Side-chain changes in a minibinder designed against a Paenibacillus Nudix hydrolase domain-containing protein

Target sequence: MKSNGRGTLSMIIKKRAQAILIENGRLLMVRHFDTTIGQHYWCLPGGGIEQGEMPEQAVVRELQEETGLTVRITDHLGEQYFAGVSHGYAATVTFAAVAVAGTLALGYDPEHADWDVKFLQEVAWRPIDGLLMDKLERYFFRKRKIILR

Starting binder, 93 residues: MLDLDDYASFTQVFYSSDLEEARELAQEVIEDIKKLAKKYGVEDVSFRVKISRTPVSKYDKSGDETYRITIDIPFKANPSVAFIFQFLIFFLF

Co-folded model of the target and the binder:
């Protein structure tokens, strides 16, 4: 890890863990408002992996916090890396998971740190249209011969 | 130094149980990204593909292996375009 002097708490590349849960043709998603682009967008539930935390633990924690659901990881699906980002996450790992307890509820959002640029607005099981299904299959589900599907 | 045009990069890692499928999938991803890059004026896009074998996962009890495909995609763009381009590759809704 290399750092220069000013303004950086850490030059550690932040990592995100997220989960794909599909029930009855619907994908579990969260909606954020991103202050950087001034827009709402839907994405997979998940969040930053904390120091000392395994990525799977991060998914379980974040899903409980954001959606009220207790989940179990069933597989590792993929990884993405970004370079040149100025905030947020430089790496994302994606898991398959299933809900094993809880009732879907929007997580409590008491206050944001000043550096947060994304605010949780909604959580929902959203229908998967053909375009989204094709993207999910292309990027996450091609190892199905080896794993149950 | 001379290079004020910083490159950004995106790396996609994915898996396929079949080598021919892995090659086809890599090509499909490359074509999608080329179309997106052309649409947003992203320049100097290049693609480096590696395919290797790895255990399926620690969640798979069979001990079977799969192909791991890594596509490294350096490109030249201003920061706003780089951010949007990276975001648009996946789940922009």
């Amino acid at each position: 890890m290399k750092s220069n002097g000013r303004g950086t708490l850490s030059m550690i590349i932040k990592k995100r863990a997220q989960a794909i849960l599909i029930e009855n043709g619907r994908l579990l998603m969260v909606r954020h408002f991103d202050t950087t682009i001034g827009q709402h967008y839907w994405c997979l539930p998940g969040g930053g992996i904390e120091q000392g935390e395994m990525p799977e633990q991060a998914v379980v924690r974040e899903l409980q916090e954001e959606t009220g659901l207790t989940v179990r990881i069933t597989d590792h699906l993929g990884e993405q890396y970004f370079a040149g980002v100025s905030h947020g996450y430089a790496a994302t790992v994606t898991f398959a998971a299933v809900a094993v307890a809880g009732t879907l509820a929007l997580g409590y959002d008491p206050e944001h740190a000043d550096w947060d640029v994304k605010f949780l607005q909604e959580v929902a099981w959203r229908p998967i249209d053909g375009l989204l299904m094709d993207k999910l299959e292309r990027y996450f589900f091609r190892k199905r011969k080896i794993i149950l599907r | 130094m001379l290079d004020l045009d910083d490159y950004a990069s995106f790396t996609q890692v994915f898996y396929s149980s079949d080598l021919e499928e892995a090659r086809e999938l890599a090509q499909e991803v490359i074509e999608d990204i080329k179309k997106l890059a052309k649409k947003y004026g992203v320049e100097d896009v290049s693609f480096r593909v590696k395919i290797s074998r790895t255990p399926v996962s620690k969640y798979d009890k069979s001990g079977d292996e799969t192909y791991r495909i890594t596509i490294d995609i350096p490109f030249k763009a201003n920061p706003s375009v780089a951010f949007i381009f990276q975001f648009l590759i996946f789940f922009l809704f």

The site centers on a target strand, whose E79, Y81 and A83 pair with the binder's first strand through backbone hydrogen bonds. Binder helix 1 lies against target R138 and R142, helix 2 meets target Y41, Q80 and F82, and a binder loop reaches target E56 and I73 to D75. All structures and binding effects here are computed, not measured. Each variant carries mutations in the binder and is compared with the template, the best design up to that point.

With S57T and D60E, binding is predicted to hold. In this loop, T57 gives up the serine's hydrogen bond to target D75, while the longer E60 gains a salt bridge to target R144. The pose shifts, and the gains and losses may cancel. The template is unchanged.

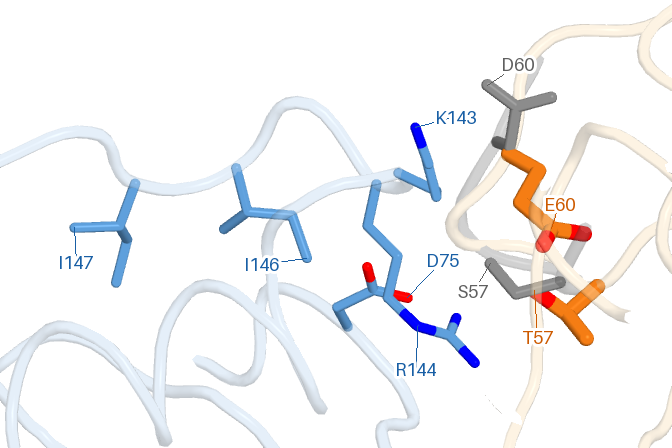
S57T and D60E near target D75, K143 and R144, with old side chains in gray, new ones in orange and target residues in blue. In every panel, a dashed line is a polar contact in that particular model; some don't hold up in repeat predictions, and the text doesn't count them.

For E28D with F87H, the computed effect is favorable. On helix 1, the shorter D28 rests against target R138, which the glutamate only grazed. On helix 2, H87 gives up the phenylalanine's contact with target Y41 and only brushes target K135. An acid seated closer to arginine could explain the gain, but neither mutation is tested alone. This variant becomes the template.

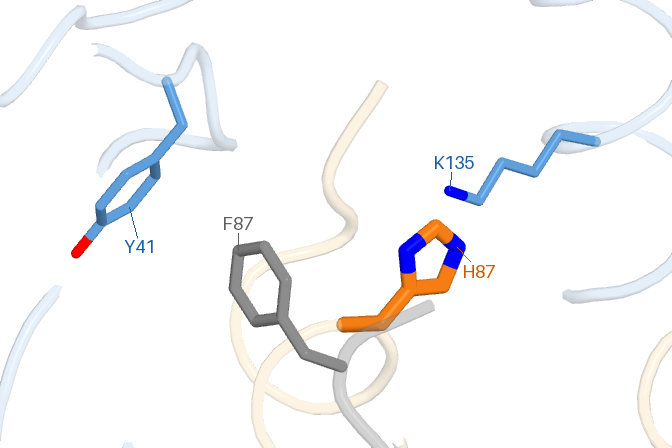
F87H with target Y41 and K135.

The F85M and F90M variant probably binds more strongly, according to the prediction. On helix 2, M85 lets go of target F82 and V85, while position 90 moves from target R16, Y41 and Y89 to Q80, F82 and T92. Flexible methionine may fit the face of the target strand better than a rigid ring. Binder F10 and D32 also gain contact with target Y139. Both mutations are carried forward.

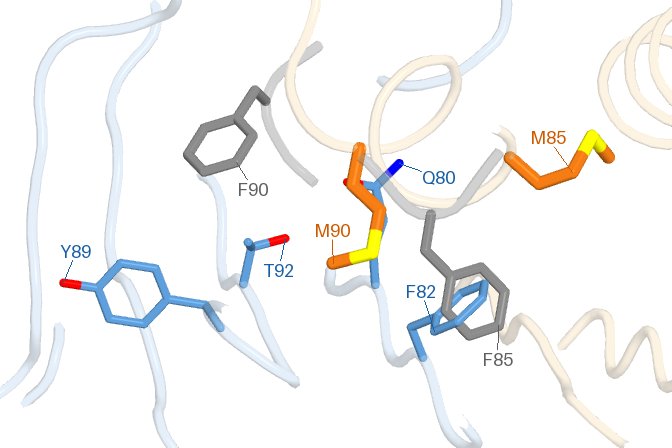
F90M and F85M with target Q80, F82, Y89 and T92, the previous binder overlaid on the new pose.

In the calculations, Y59R with F91N appears to compromise binding severely. Binder Y59 hydrogen-bonds to target E56 and lies across I73 to H76, whereas arginine finds no lasting contact despite the nearby acids. On helix 2, N91 exchanges target T92 for Y41. Either lost ring could contribute, and the template stands.

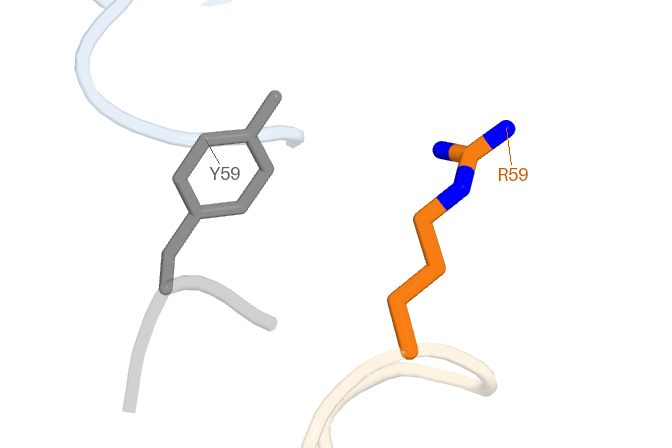
Y59R, with the previous binder overlaid on the new pose.

Predicted binding with Y15F and S16D worsens sharply. Binder Y15, on strand 1, covers target H76, G78 and E79 and hydrogen-bonds to E79. Phenylalanine keeps none of this, and the pose shifts. Position 16 has no stable contact as either residue. The missing hydroxyl is a plausible cause, although the added charge may also matter. The pair is dropped.

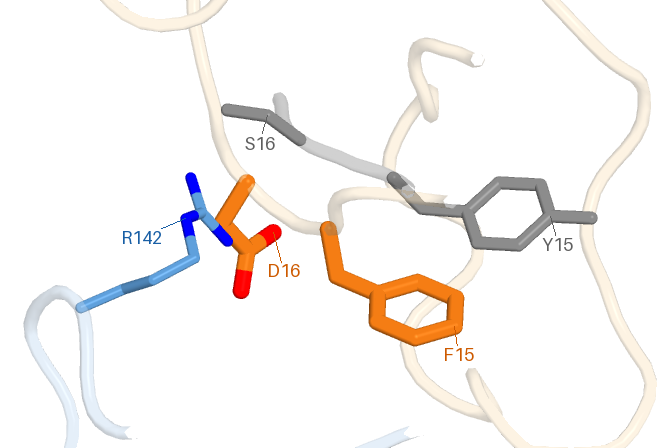
Y15F and S16D with target R142, the previous binder overlaid on the new pose.

M90R alone has an unfavorable computed effect. The methionine's snug contact with target Q80, F82 and T92 gives way to glancing contacts with Q18, Y41 and Q80, and binder F10 and Q12 lose target Y139. In this template, the charged side chain seems to find nothing that replaces the lost packing. M90 stays.

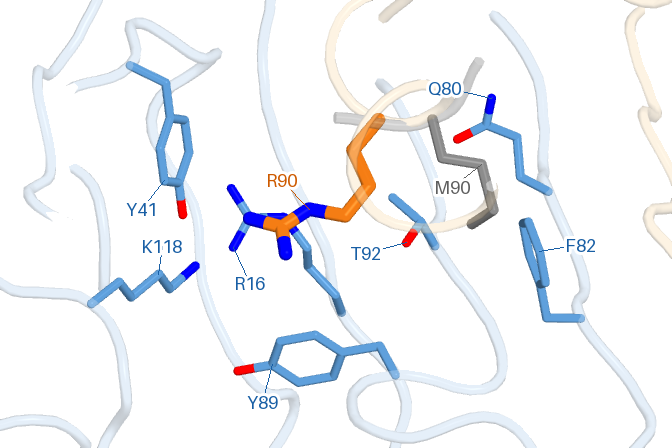
M90R with target Y41, Q80, F82 and T92.

The Y59E and F83L variant is expected to bind much less strongly. Glutamate loses all the tyrosine's contacts and may be repelled by target E56 and D75. On helix 2, L83 leaves target I37 and only skims target H87. The result with both charges at position 59 suggests that the ring matters, though each comes with a second mutation. Neither change is kept.

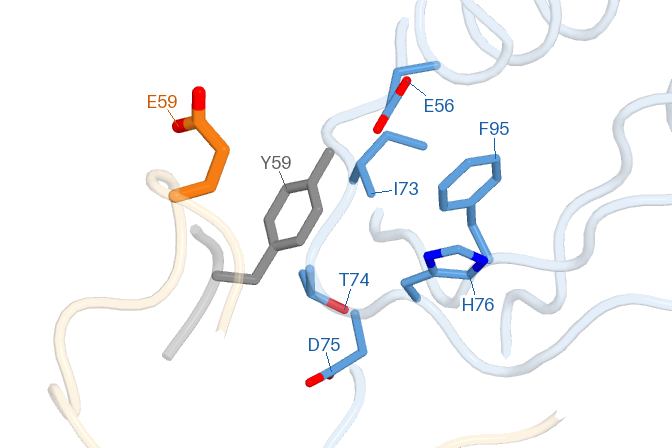
Y59E with target E56 and I73 to H76.

As modelled, Y15R with M90T appears to weaken binding greatly. R15 makes no persistent contact, even though it could in principle pair with target E79, and the small T90 touches target C43 instead of Q80, F82 and T92. The pose shifts, and binder K58 and Y59 lose target E56. With both sites disturbed, the cause cannot be narrowed to one. The template remains.

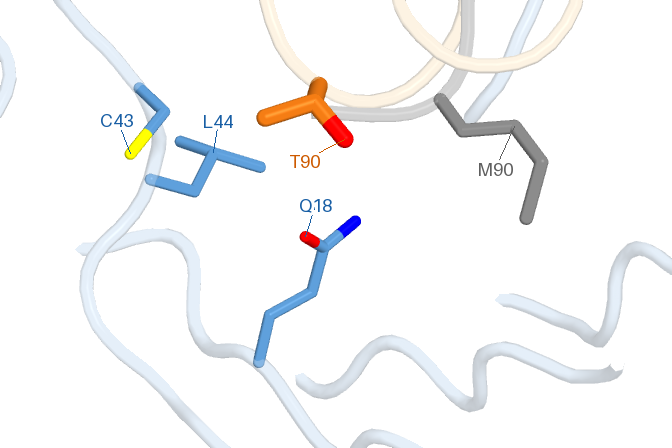
M90T with target Q18, C43 and L44, the previous binder overlaid on the new pose.

With Q12V and F93L, predicted binding falls steeply. On strand 1, V12 still touches target Q80 but cannot make the glutamine's hydrogen bonds to Q80 and the Y139 backbone. The terminal F93 sits among target M29, L44, L132, K135 and F140 and forms a backbone hydrogen bond with W42, while leucine only grazes W42 and K135. It may be too small for this largely hydrophobic pocket. Both mutations are discarded.

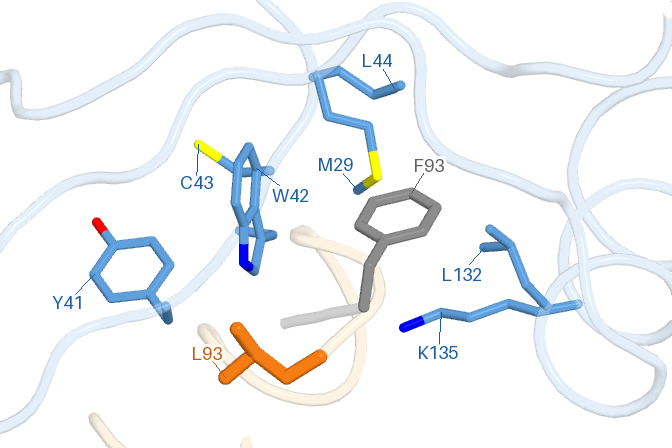
F93L with target M29, W42, L44, L132 and K135.

The computed effect of L25W is favorable. On helix 1, leucine contacts only target R142. Tryptophan spreads over F140, F141 and R142 and hydrogen-bonds to the backbone at E137 and R138. Its broad ring and NH donor seem to suit this helix end, outweighing a lost salt bridge between binder E24 and target R142. This variant is the new template.

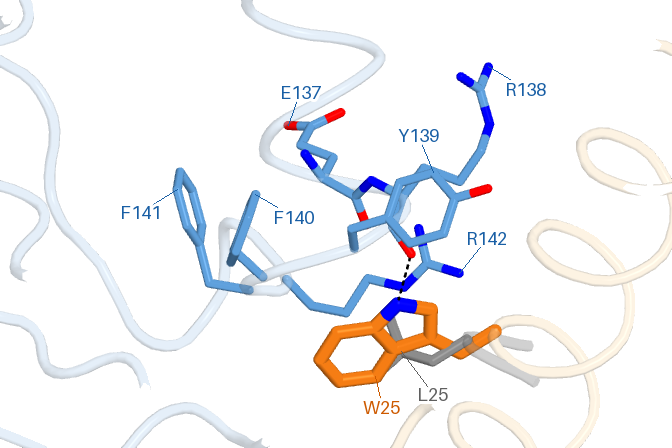
L25W with target E137 to R142.

The Y15H and M85V variant is predicted to bind far less strongly. V85 moves closer to target F82, but H15, though aromatic and polar, retains none of the tyrosine's contacts. The pose shifts, and binder V13 loses its backbone pairing with target E79. This recurring pattern suggests that Y15 helps hold the strand in place. The template is retained.

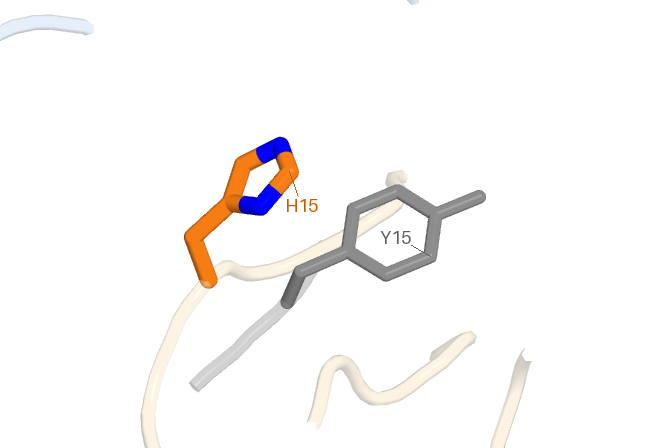
Y15H, with the previous binder overlaid on the new pose.

In the prediction, F75R with L92Y appears to compromise binding. On strand 3, R75 trades contact with target F82 for contact and a backbone hydrogen bond at G84. Near the binder's end, Y92 loses the leucine's contact with target Y41 and its backbone bond to K135. The pose shifts and V13 again parts from target E79, so the new bond may not repay these losses. The pair is set aside.

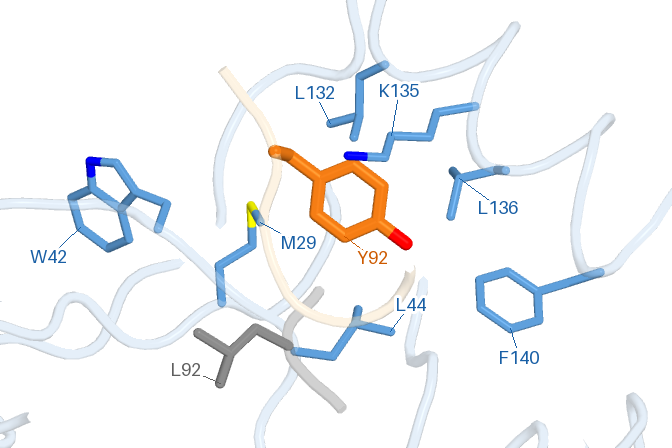
L92Y with target W42, L132 and K135, the previous binder overlaid on the new pose.

With M90R, now on the W25 template, predicted binding holds. Arginine loses target Q80 and A91 but keeps F82 and hydrogen-bonds to the Y89 backbone. These contacts, absent in the earlier M90R variant, may explain why it is tolerated here. The template keeps M90.

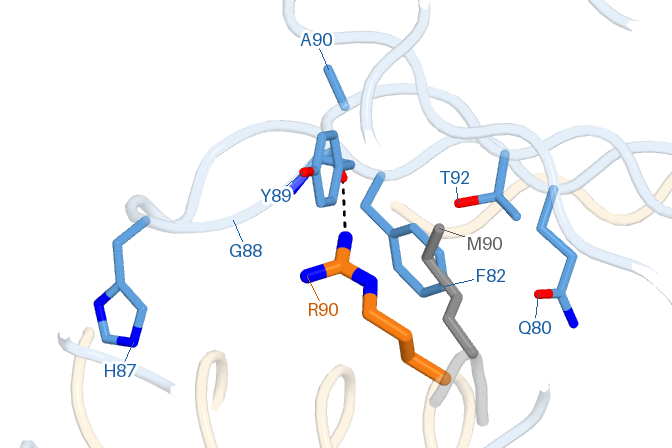
M90R with target Q80, F82 and Y89.

I33F with Q86M has essentially no computed effect. Position 33, on helix 1, goes from brushing target Y139 to no regular contact. On helix 2, M86 stays against target F82 but loses the glutamine's hydrogen bond to the Y89 backbone, which therefore seems dispensable here. Neither is adopted.

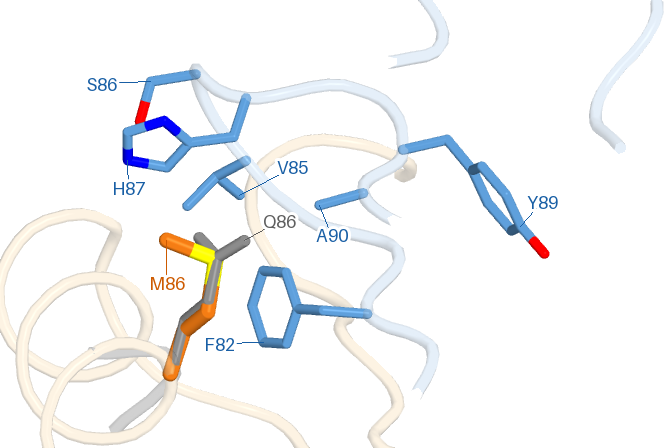
Q86M with target F82, V85 and Y89.

The W25I and M90R variant probably binds much less strongly, by the calculations. I25 only skims target R138, Y139 and R142 and cannot donate the indole's hydrogen bond. R90 still reaches the target Y89 backbone but no longer rests on F82. Since M90R alone is neutral on this template, the loss points to W25I, possibly compounded by the arginine. The template stands.

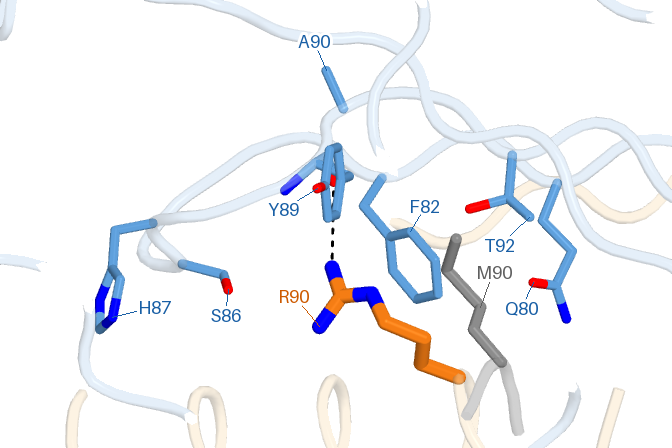
M90R with target Q80, F82 and Y89.

The best design overall is the L25W variant, which also carries E28D, F85M, F87H and F90M. It is predicted to bind far better than the starting binder, with a confidently modelled interface.

Final sequence: MLDLDDYASFTQVFYSSDLEEAREWAQDVIEDIKKLAKKYGVEDVSFRVKISRTPVSKYDKSGDETYRITIDIPFKANPSVAFIMQHLIMFLF

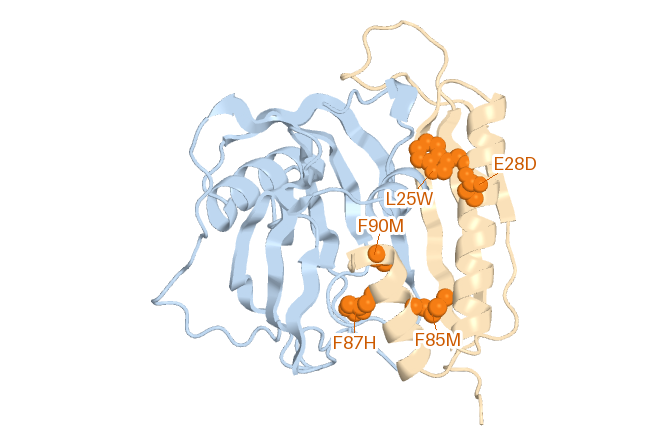
The final complex, with the target in pale blue, the binder in pale orange and side chains that differ from the start as orange spheres.

The predictions favor a binder strand paired with target E79 to A83 and surrounded by aromatic anchors. The clearest case is tryptophan at binder position 25, offering both a broad surface and a hydrogen-bond donor to target E137 to R142. Paired mutations also support tyrosine at 15 against target H76 to E79, tyrosine at 59 against target E56 and I73 to H76, and phenylalanine at 93 in the pocket around target L44, L132 and F140. Around these, the favored design places a hydrogen-bonding glutamine at 12, acids at 28 and 32 facing target R142 and R138, and methionine at 90 on target Q80 and F82. The predictions argue against smaller or charged replacements for the anchors, and against changes that loosen the strand pairing. Arginine at 90 is at best neutral, while positions 33, 57, 60 and 86 appear tolerant of the changes tried.